Engineer: The target is an S24 family peptidase from Gammaproteobacteria, possibly just one domain of it. The site spans several strands, the loops around them and some helical residues. Our binder is a 64-residue minibinder with an N-terminal loop and two helices.

Target sequence: MIELIEGDTPNEVRELPEQYAAIPQLTAIAAAGNGHLNDHVEVNGGLVFKREWLHRKGLKPQHLIAFYAEGHSMEPTIADGDVLLLDKSQTDPVTRGIYAIRRPNGEISVKRLIQSLTGRWTIRSDNDDKRQFPDEPVSQDEMEGLAILGRIVWHAGVL

Starting binder: VRIRVDEEEIEKFLEQNLKEIIYDFLERLKSGEGSEEEAEKEFIKDLKIVFEFFFELEEEIKSQ

The two are predicted to dock like this:
Amino acid sequence: MIELIEGDTPNEVRELPEQYAAIPQLTAIAAAGNGHLNDHVEVNGGLVFKREWLHRKGLKPQHLIAFYAEGHSMEPTIADGDVLLLDKSQTDPVTRGIYAIRRPNGEISVKRLIQSLTGRWTIRSDNDDKRQFPDEPVSQDEMEGLAILGRIVWHAGVL
Amino acid sequence: VRIRVDEEEIEKFLEQNLKEIIYDFLERLKSGEGSEEEAEKEFIKDLKIVFEFFFELEEEIKSQ
């Protein structure tokens, strides 16, 4: 269950009932005002989940952060503008999982990691346009150079 | 798909994760689930996970 908590209630401003956990959400960089050069827009509030629901999913609130997806490389799995939930405790990749990865050049992106039967990893963009979003086979040395920041465990979009 | 974040957001979100780490630690002590030693180990583990993650985000900001 997702719930945004806005401040300024009459009595207990910005406090959550104990059964709920607030997950920090990175502010999306707003591109909507083309005449405005706002590099980012802070979204007030955050994601709120029931602690019981997180527990049933094996998720701990202190390991979670949310952010907006930007781009099309993971379509149709993740749409541009989706809210993603990242579990930073999951840094040992499991094949077919989706991860936030940092490359040696510093770039952070969200990709699927696929391990073949021989143990070799491939960084996959889910988008079928392979000319724009090719699969990237990864050598053992290159895999050791990736920083896996966490696993994407949930997403939501506005229809 | 890209992640974009600025330094002020990192500090704000680090604070929220730290609040949850403290909450979890105190709940373990209050509930009596496990030993104090186990609670302390989980506390240190959680801190390490959070700081390592946000260190990586700060490195990304510096490279932008």
């Amino acid at each position: 269950m997702i719930e945004l908590i806005e401040g300024d209630t009459p009595n207990e401003v910005r406090e959550l009932p104990e059964q709920y956990a607030a997950i920090p959400q990175l502010t999306a960089i707003a591109a909507a005002g083309n005449g405005h050069l706002n590099d980012h827009v802070e979204v007030n509030g955050g994601l709120v989940f029931k602690r019981e629901w997180l527990h049933r999913k094996g998720l701990k609130p202190q390991h979670l952060i949310a952010f907006y997806a930007e781009g099309h490389s993971m379509e149709p799995t993740i749409a541009d503008g989706d809210v993603l939930l990242l579990d930073k405790s999951q840094t040992d990749p499991v094949t077919r999982g989706i991860y936030a990865i940092r490359r040696p050049n510093g770039e952070i992106s969200v990709k699927r990691l696929i391990q073949s039967l021989t143990g070799r990893w491939t960084i996959r963009s889910d988008n079928d346009d392979k000319r724009q979003f090719p699969d990237e086979p990864v050598s053992q040395d290159e895999m050791e150079g990736l920083a896996i920041l966490g696993r994407i465990v949930w997403h939501a979009g506005v229809l | 798909v890209r992640i974009r974040v600025d330094e002020e957001e990192i500090e704000k979100f680090l604070e929220q994760n730290l609040k949850e780490i403290i909450y979890d630690f105190l709940e373990r002590l209050k509930s009596g689930e496990g030993s104090e030693e186990e609670a302390e180990k989980e506390f240190i583990k959680d801190l390490k996970i959070v700081f390592e993650f946000f260190f990586e985000l700060e490195e990304e900001i510096k490279s932008q």

Analyst: All structures and outcomes here are computed, not measured, with each effect taken from a comparison of predicted interfaces.

Engineer: What does V5W do to the starting design? V5, in the binder's loop, rests on target L26.

Analyst: It is predicted to be harmless, with no gain. Tryptophan keeps that contact and reaches target I108, while binder F13 loses target Q25 and L26, so the effects may cancel. The starting design remains the current lead.

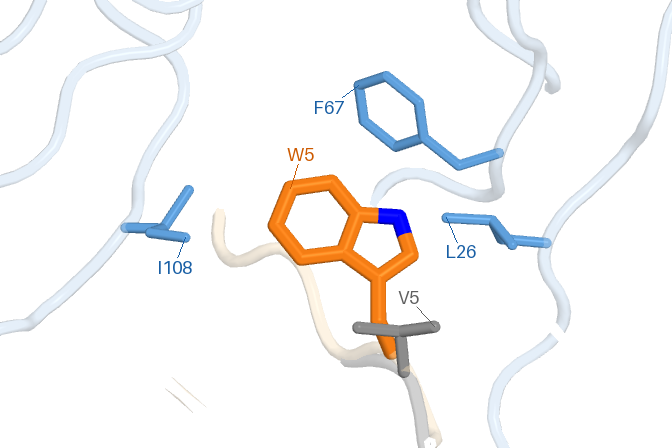
V5W beside target L26, F67 and I108, with the old side chain gray, the new one orange and the target's residues blue. These views use one predicted model apiece and draw its polar contacts as dashes; the description keeps to bonds found in a majority of the models.

Engineer: And E60D? E60, in the binder's second helix, lies against target I108.

Analyst: That comes out neutral and is not kept. Aspartate still touches I108, and shortening the acid probably does little to suit that nonpolar neighbor.

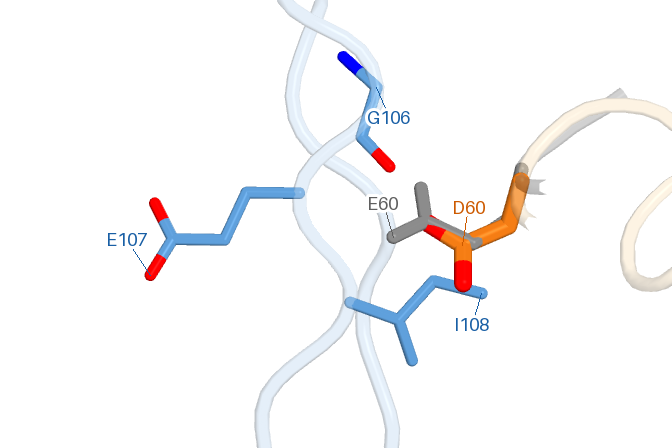
E60D near target G106, E107 and I108.

Engineer: F53Q changes a second-helix ring that sits on target I65, K88 and L149.

Analyst: The mutation is predicted to be very harmful, and the binder can no longer be placed reliably. A polar amide is probably a poor substitute for a ring covering hydrophobic surface. F53 stays.

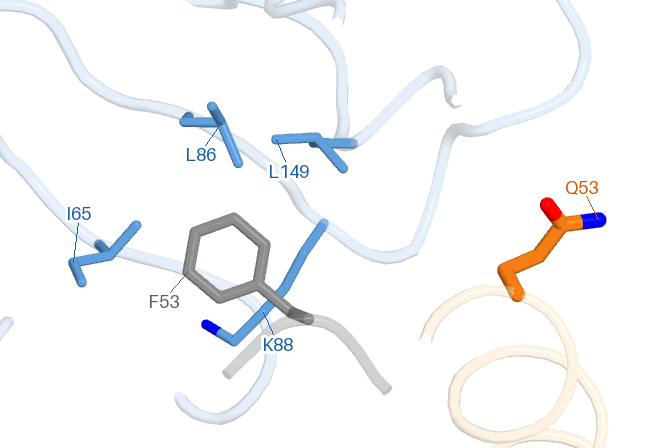
F53Q laid onto the earlier design's pose, with target I65, L86, K88 and L149.

Engineer: What about F13V, in the first helix? F13 contacts target P24, Q25, L26 and I65.

Analyst: This one is predicted to be helpful and becomes the current lead. Valine keeps those partners, binder D6 gains a backbone hydrogen bond with target L26 and contact with A28, and binder F53 reaches target L26. The smaller side chain may let this target loop settle closer.

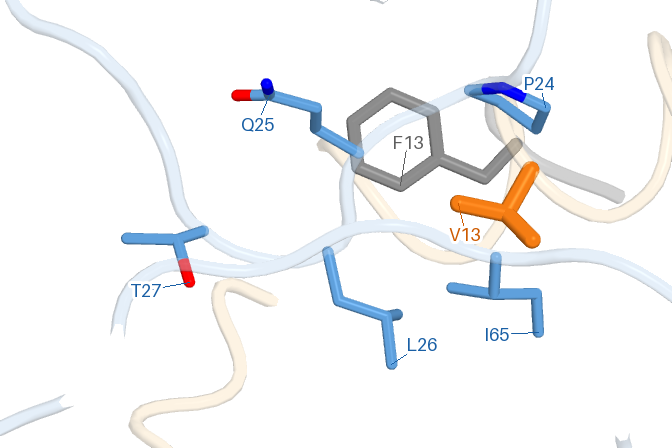
F13V among target P24, Q25, L26, T27 and I65.

Engineer: R2 pairs its backbone with that of target E70. How does R2N fare?

Analyst: The prediction is essentially unchanged, so we keep arginine. The pairing survives, as expected of a main-chain bond, and binder V1 adds contact with E70.

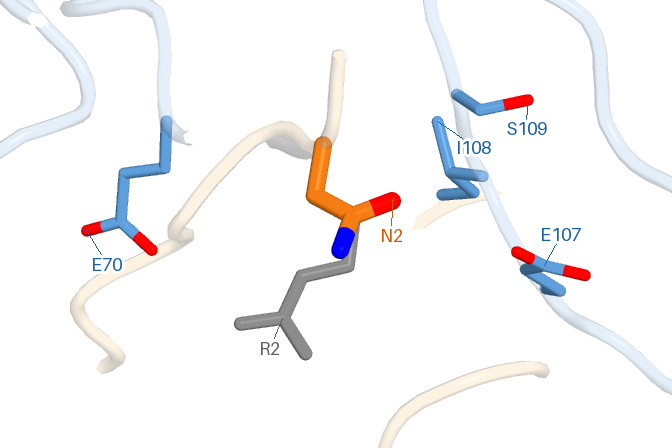
R2N with target E70, E107, I108 and S109.

Engineer: Now take R4N with I49Q. R4 forms a salt bridge with target E70, and I49 leans on target H63, K88 and S89.

Analyst: Together they are predicted to be harmful and are dropped. N4 only hydrogen-bonds to E70, while Q49 bonds to H63 and touches S89 but leaves K88. Binder E42 loses its salt bridge to target K60, and binder F53 loses target L26. Lost charge pairing or lost packing could be responsible; the mutations cannot be separated.

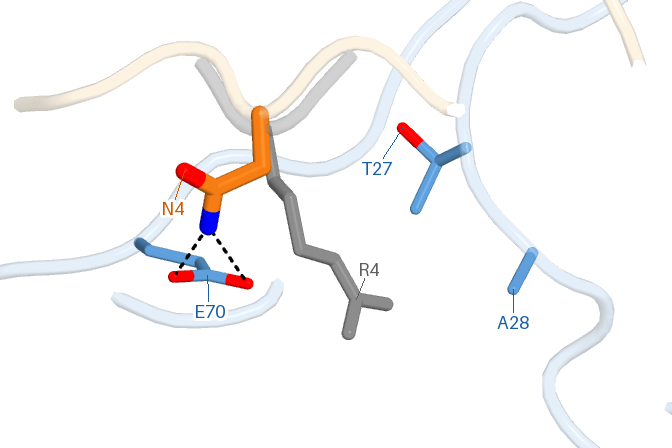
R4N near target T27, A28 and E70.

Engineer: What of R2K with Y23F? R2 has that backbone pairing, while Y23 hydrogen-bonds to target E18 and lies against E18 and R51.

Analyst: The pair looks harmless but brings no advance, and is not kept. K2 retains the pairing and adds a salt bridge to target E107, while F23, lacking the hydroxyl, keeps only R51. Gain and loss may offset each other.

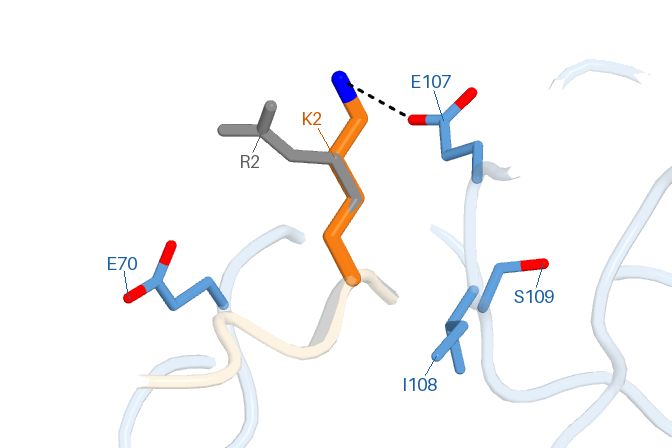
R2K with target E70, E107, I108 and S109.

Engineer: K12P alters a first-helix residue that only grazes target N44.

Analyst: It is predicted to be neutral, and K12 stays. Proline makes no lasting target contact. It usually strains a helix, but no cost shows here, perhaps because the position is peripheral.

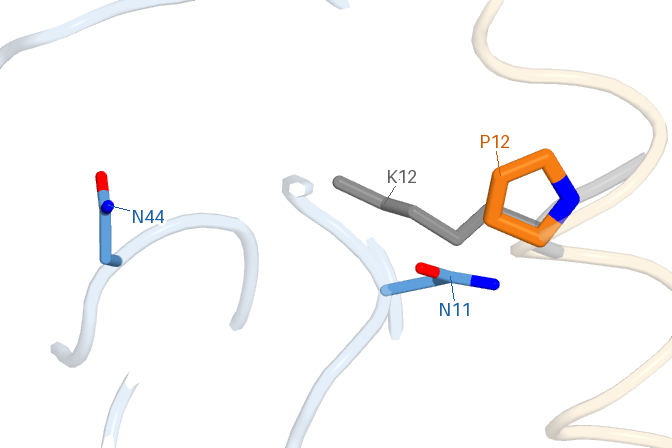
K12P with target N11 and N44.

Engineer: How about I3L with V50I? I3 touches target F67, I108 and V110 and pairs with the I108 backbone. V50 meets target K88.

Analyst: The combination is predicted to be helpful, and both enter the current lead. L3 keeps F67, I108 and the backbone bond but leaves V110, and I50 still meets K88. Hydrophobic fit may improve, though the contacts neither explain the gain nor show which mutation supplies it.

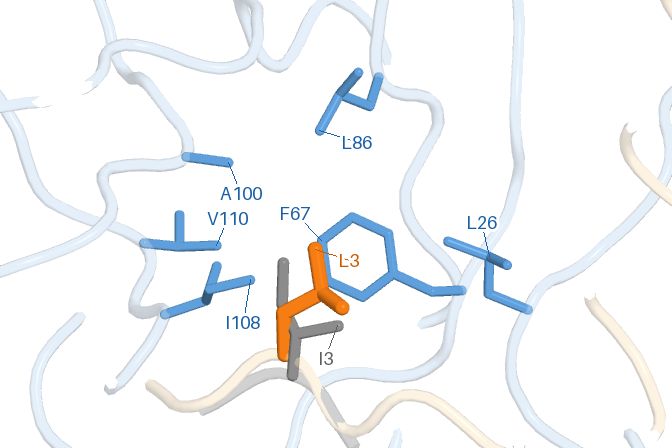
I3L among target L26, F67, L86, A100, I108 and V110.

Engineer: E20, in the first helix, forms a salt bridge with target R51 and rests on P61 and Q62. What happens with E20Y?

Analyst: The predicted effect is strongly harmful, so E20 stays. Tyrosine touches target A21, R51, P61 and Q62 and bonds to the A22 backbone, and binder E60 gains contacts too. But the salt bridge disappears, as do binder R4's bridge to target E70 and binder Y23's packing on target E18. Added bulk apparently cannot replace charge pairing.

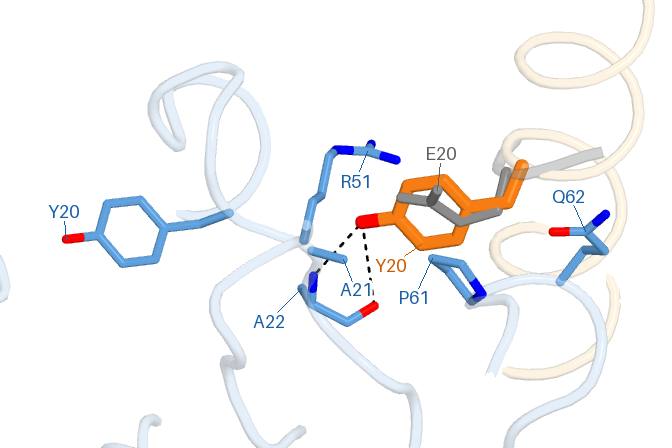
E20Y with target A21, A22, R51, P61 and Q62.

Engineer: And N17S? N17 hydrogen-bonds to target K88 and the backbone of target L64.

Analyst: Serine is predicted to be harmful and is rejected. It only brushes target P24, Q62 and K88, probably being too short to make the amide's bonds. Binder E59 gains contact with target R102, without making up the loss.

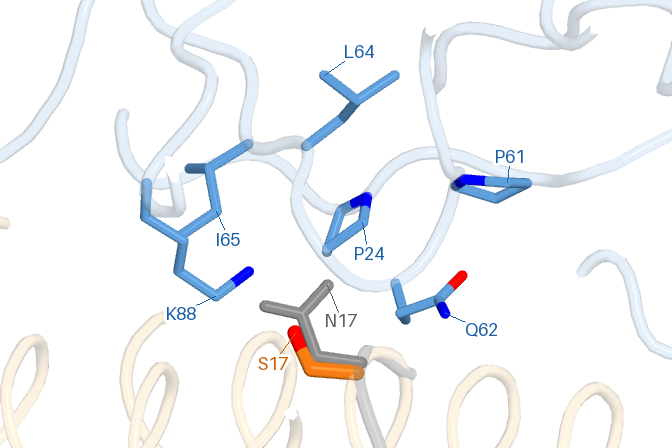
N17S with target P24, Q62, L64 and K88.

Engineer: Suppose L3I comes with N17K. L3 sits on target F67 and I108 with a backbone bond to I108, and N17 bonds to L64 and K88.

Analyst: That design is discarded, as the pair is predicted to be very harmful. I3 keeps the packing but loses the backbone bond. K17 touches target P24 and Q62 and bonds to the P61 and L64 backbones, yet puts positive charge beside target K88. Binder V13 also loses target Q25. Repulsion is plausible, but either mutation could contribute.

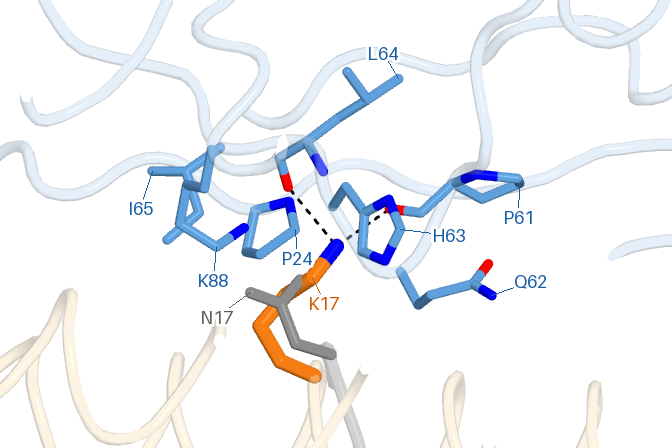
N17K with target P24, P61, Q62, L64 and K88.

Engineer: E9 lies against target L26 and A28. What does E9D do?

Analyst: Shortening it is harmful in the prediction, so E9 stays. D9 keeps only L26, and binder D6 loses its backbone bond with target L26 along with its T27 and A28 contacts. The longer side chain may help seat the neighboring binder loop.

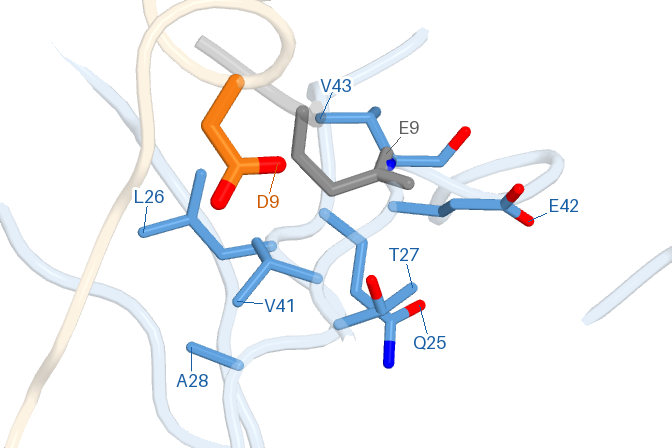
E9D beside target L26, T27 and A28.

Engineer: What about N17L, at the asparagine bonded to target L64 and K88?

Analyst: Leucine is also predicted to be harmful and is not adopted. It rests on target P24 and I65, but its side chain cannot hydrogen-bond. Among other shifts, binder L3 loses its backbone bond to target I108. Position 17 seems to need asparagine's particular reach and polarity.

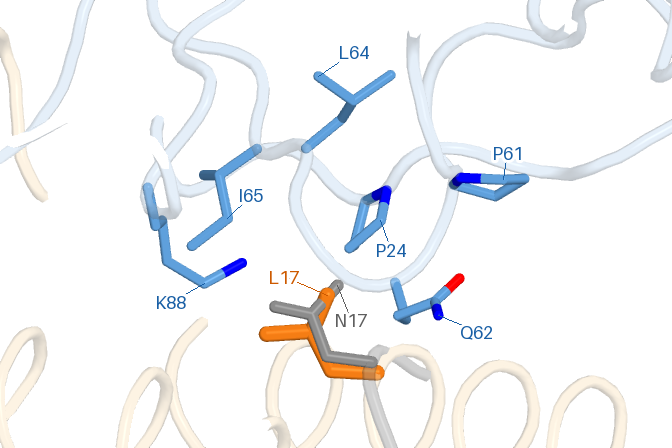
N17L with target P24, L64, I65 and K88.

Engineer: D6 bonds to the backbones of target L26 and A28 and touches T27 and A28. How does D6T compare?

Analyst: We keep D6, because the mutation is predicted to be harmful. Threonine holds no lasting contact. Binder L3 and V5 gain target L26, but binder E9, V13 and F53 each lose packing along that target loop. Aspartate probably anchors the local arrangement.

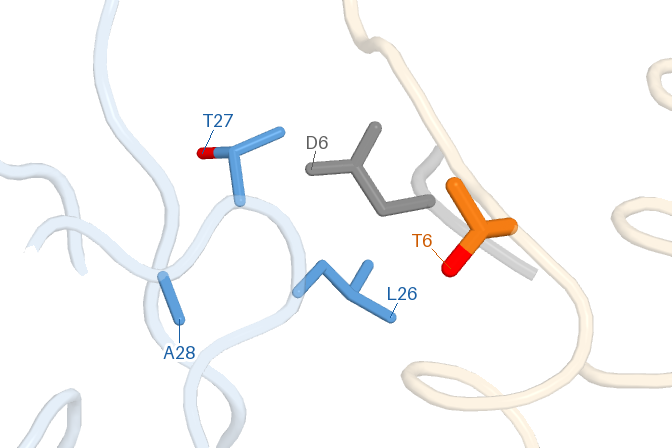
D6T beside target L26, T27 and A28.

Engineer: In the current lead, E60 touches target G106 and I108. What about E60Y?

Analyst: Tyrosine is predicted to be helpful and joins the current lead. It lies on I108, while binder E59 gains target R102 and binder S63 gains target G106. A ring probably suits this nonpolar surface better than glutamate or aspartate.

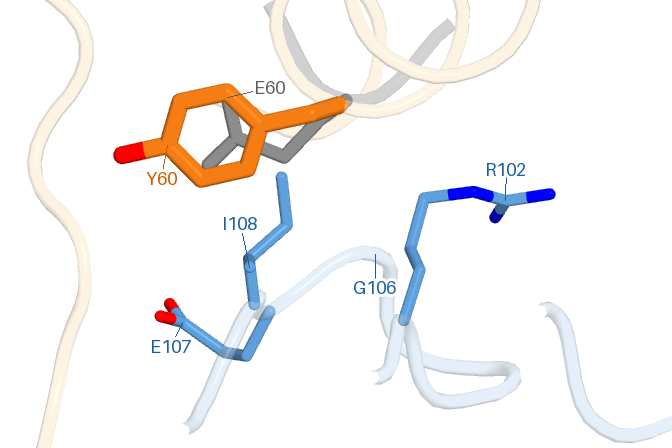
E60Y with target R102, G106, E107 and I108.

Engineer: And E20Y on this background? E20 still pairs with target R51 and touches P61 and Q62.

Analyst: It is again predicted to be harmful, though less severely, and is dropped. Tyrosine contacts target A21, P61, Q62 and the A22 backbone but leaves R51, and binder Y23 again loses its packing on target E18. The missing salt bridge is the likely common cause.

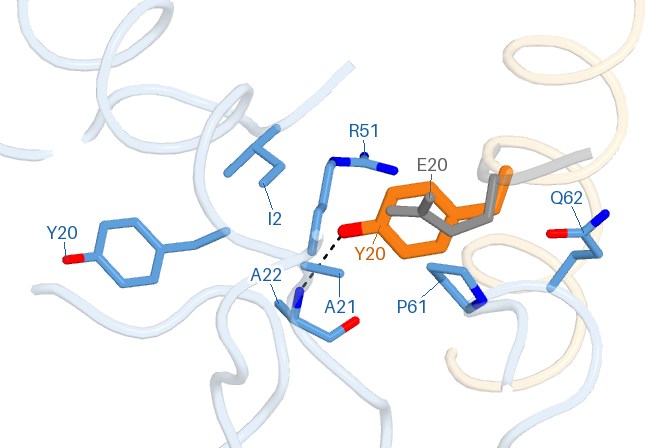
E20Y with target A21, A22, R51, P61 and Q62.

Engineer: Consider Q16T with L26R. Q16 touches target A22 and P24 and bonds to the A22 backbone. The binder's own L26 has no persistent target contact.

Analyst: These are predicted to be harmless, without benefit, and neither is kept. T16 retains only P24, R26 stays clear of the target, and binder R4 gains contact with target E70. The A22 bond appears dispensable in this combination.

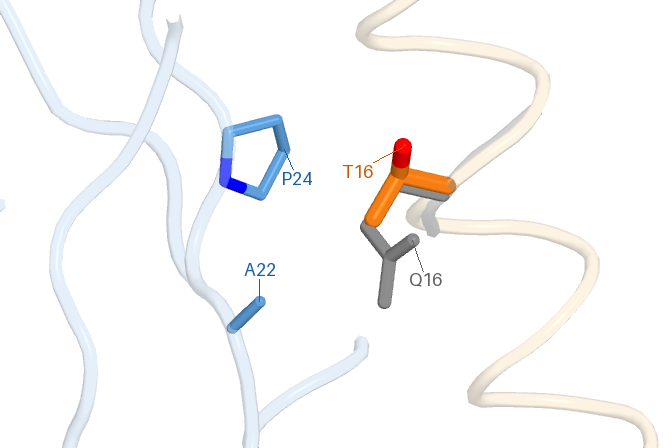
Q16T beside target A22 and P24.

Engineer: Binder E27 sits near the like charge of target E18. What does E27K do?

Analyst: Reversing the charge is neutral in the prediction, so E27 stays. Lysine finds no stable partner, and the original repulsion may be weak at this edge of the site.

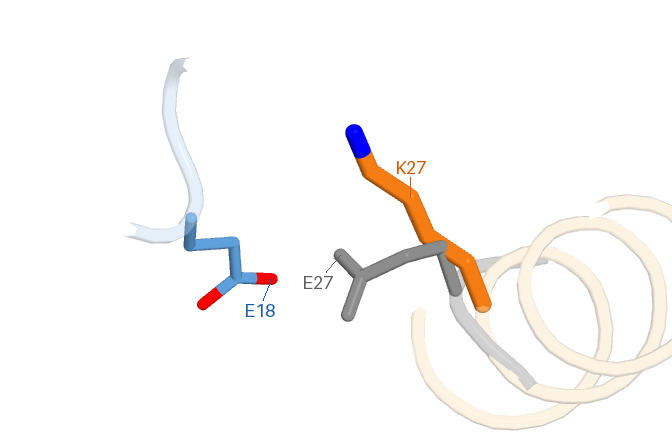
E27K near target E18.

Engineer: Which design is best overall?

Analyst: The one carrying I3L, F13V, V50I and E60Y. Its modelled interface is confident and far better than the starting one.

Final binder: VRLRVDEEEIEKVLEQNLKEIIYDFLERLKSGEGSEEEAEKEFIKDLKIIFEFFFELEEYIKSQ

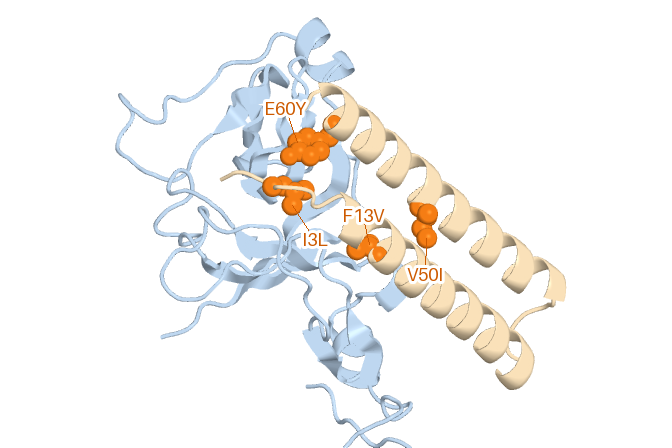
The final complex, with the target pale blue, the binder pale orange and the side chains that differ from the start as orange spheres.

Engineer: So what does this target want from a binder?

Analyst: The predictions favor hydrophobic packing framed by precise polar contacts. For packing, they favor F53 over target I65 and L149, a compact V13 against target P24 through L26, and an aromatic Y60 on target I108. L3 and I50 are favored as a pair.

Among the polar residues, they favor N17 bonding to target L64 and K88, an acidic E20 facing target R51, and D6 with a full-length E9 along target L26 through A28. Binder positions 2, 5, 12 and 27 tolerate the substitutions tried. The predictions argue against glutamine at 53, tyrosine at 20, threonine at 6, aspartate at 9, R4N combined with I49Q, and every tested replacement of N17.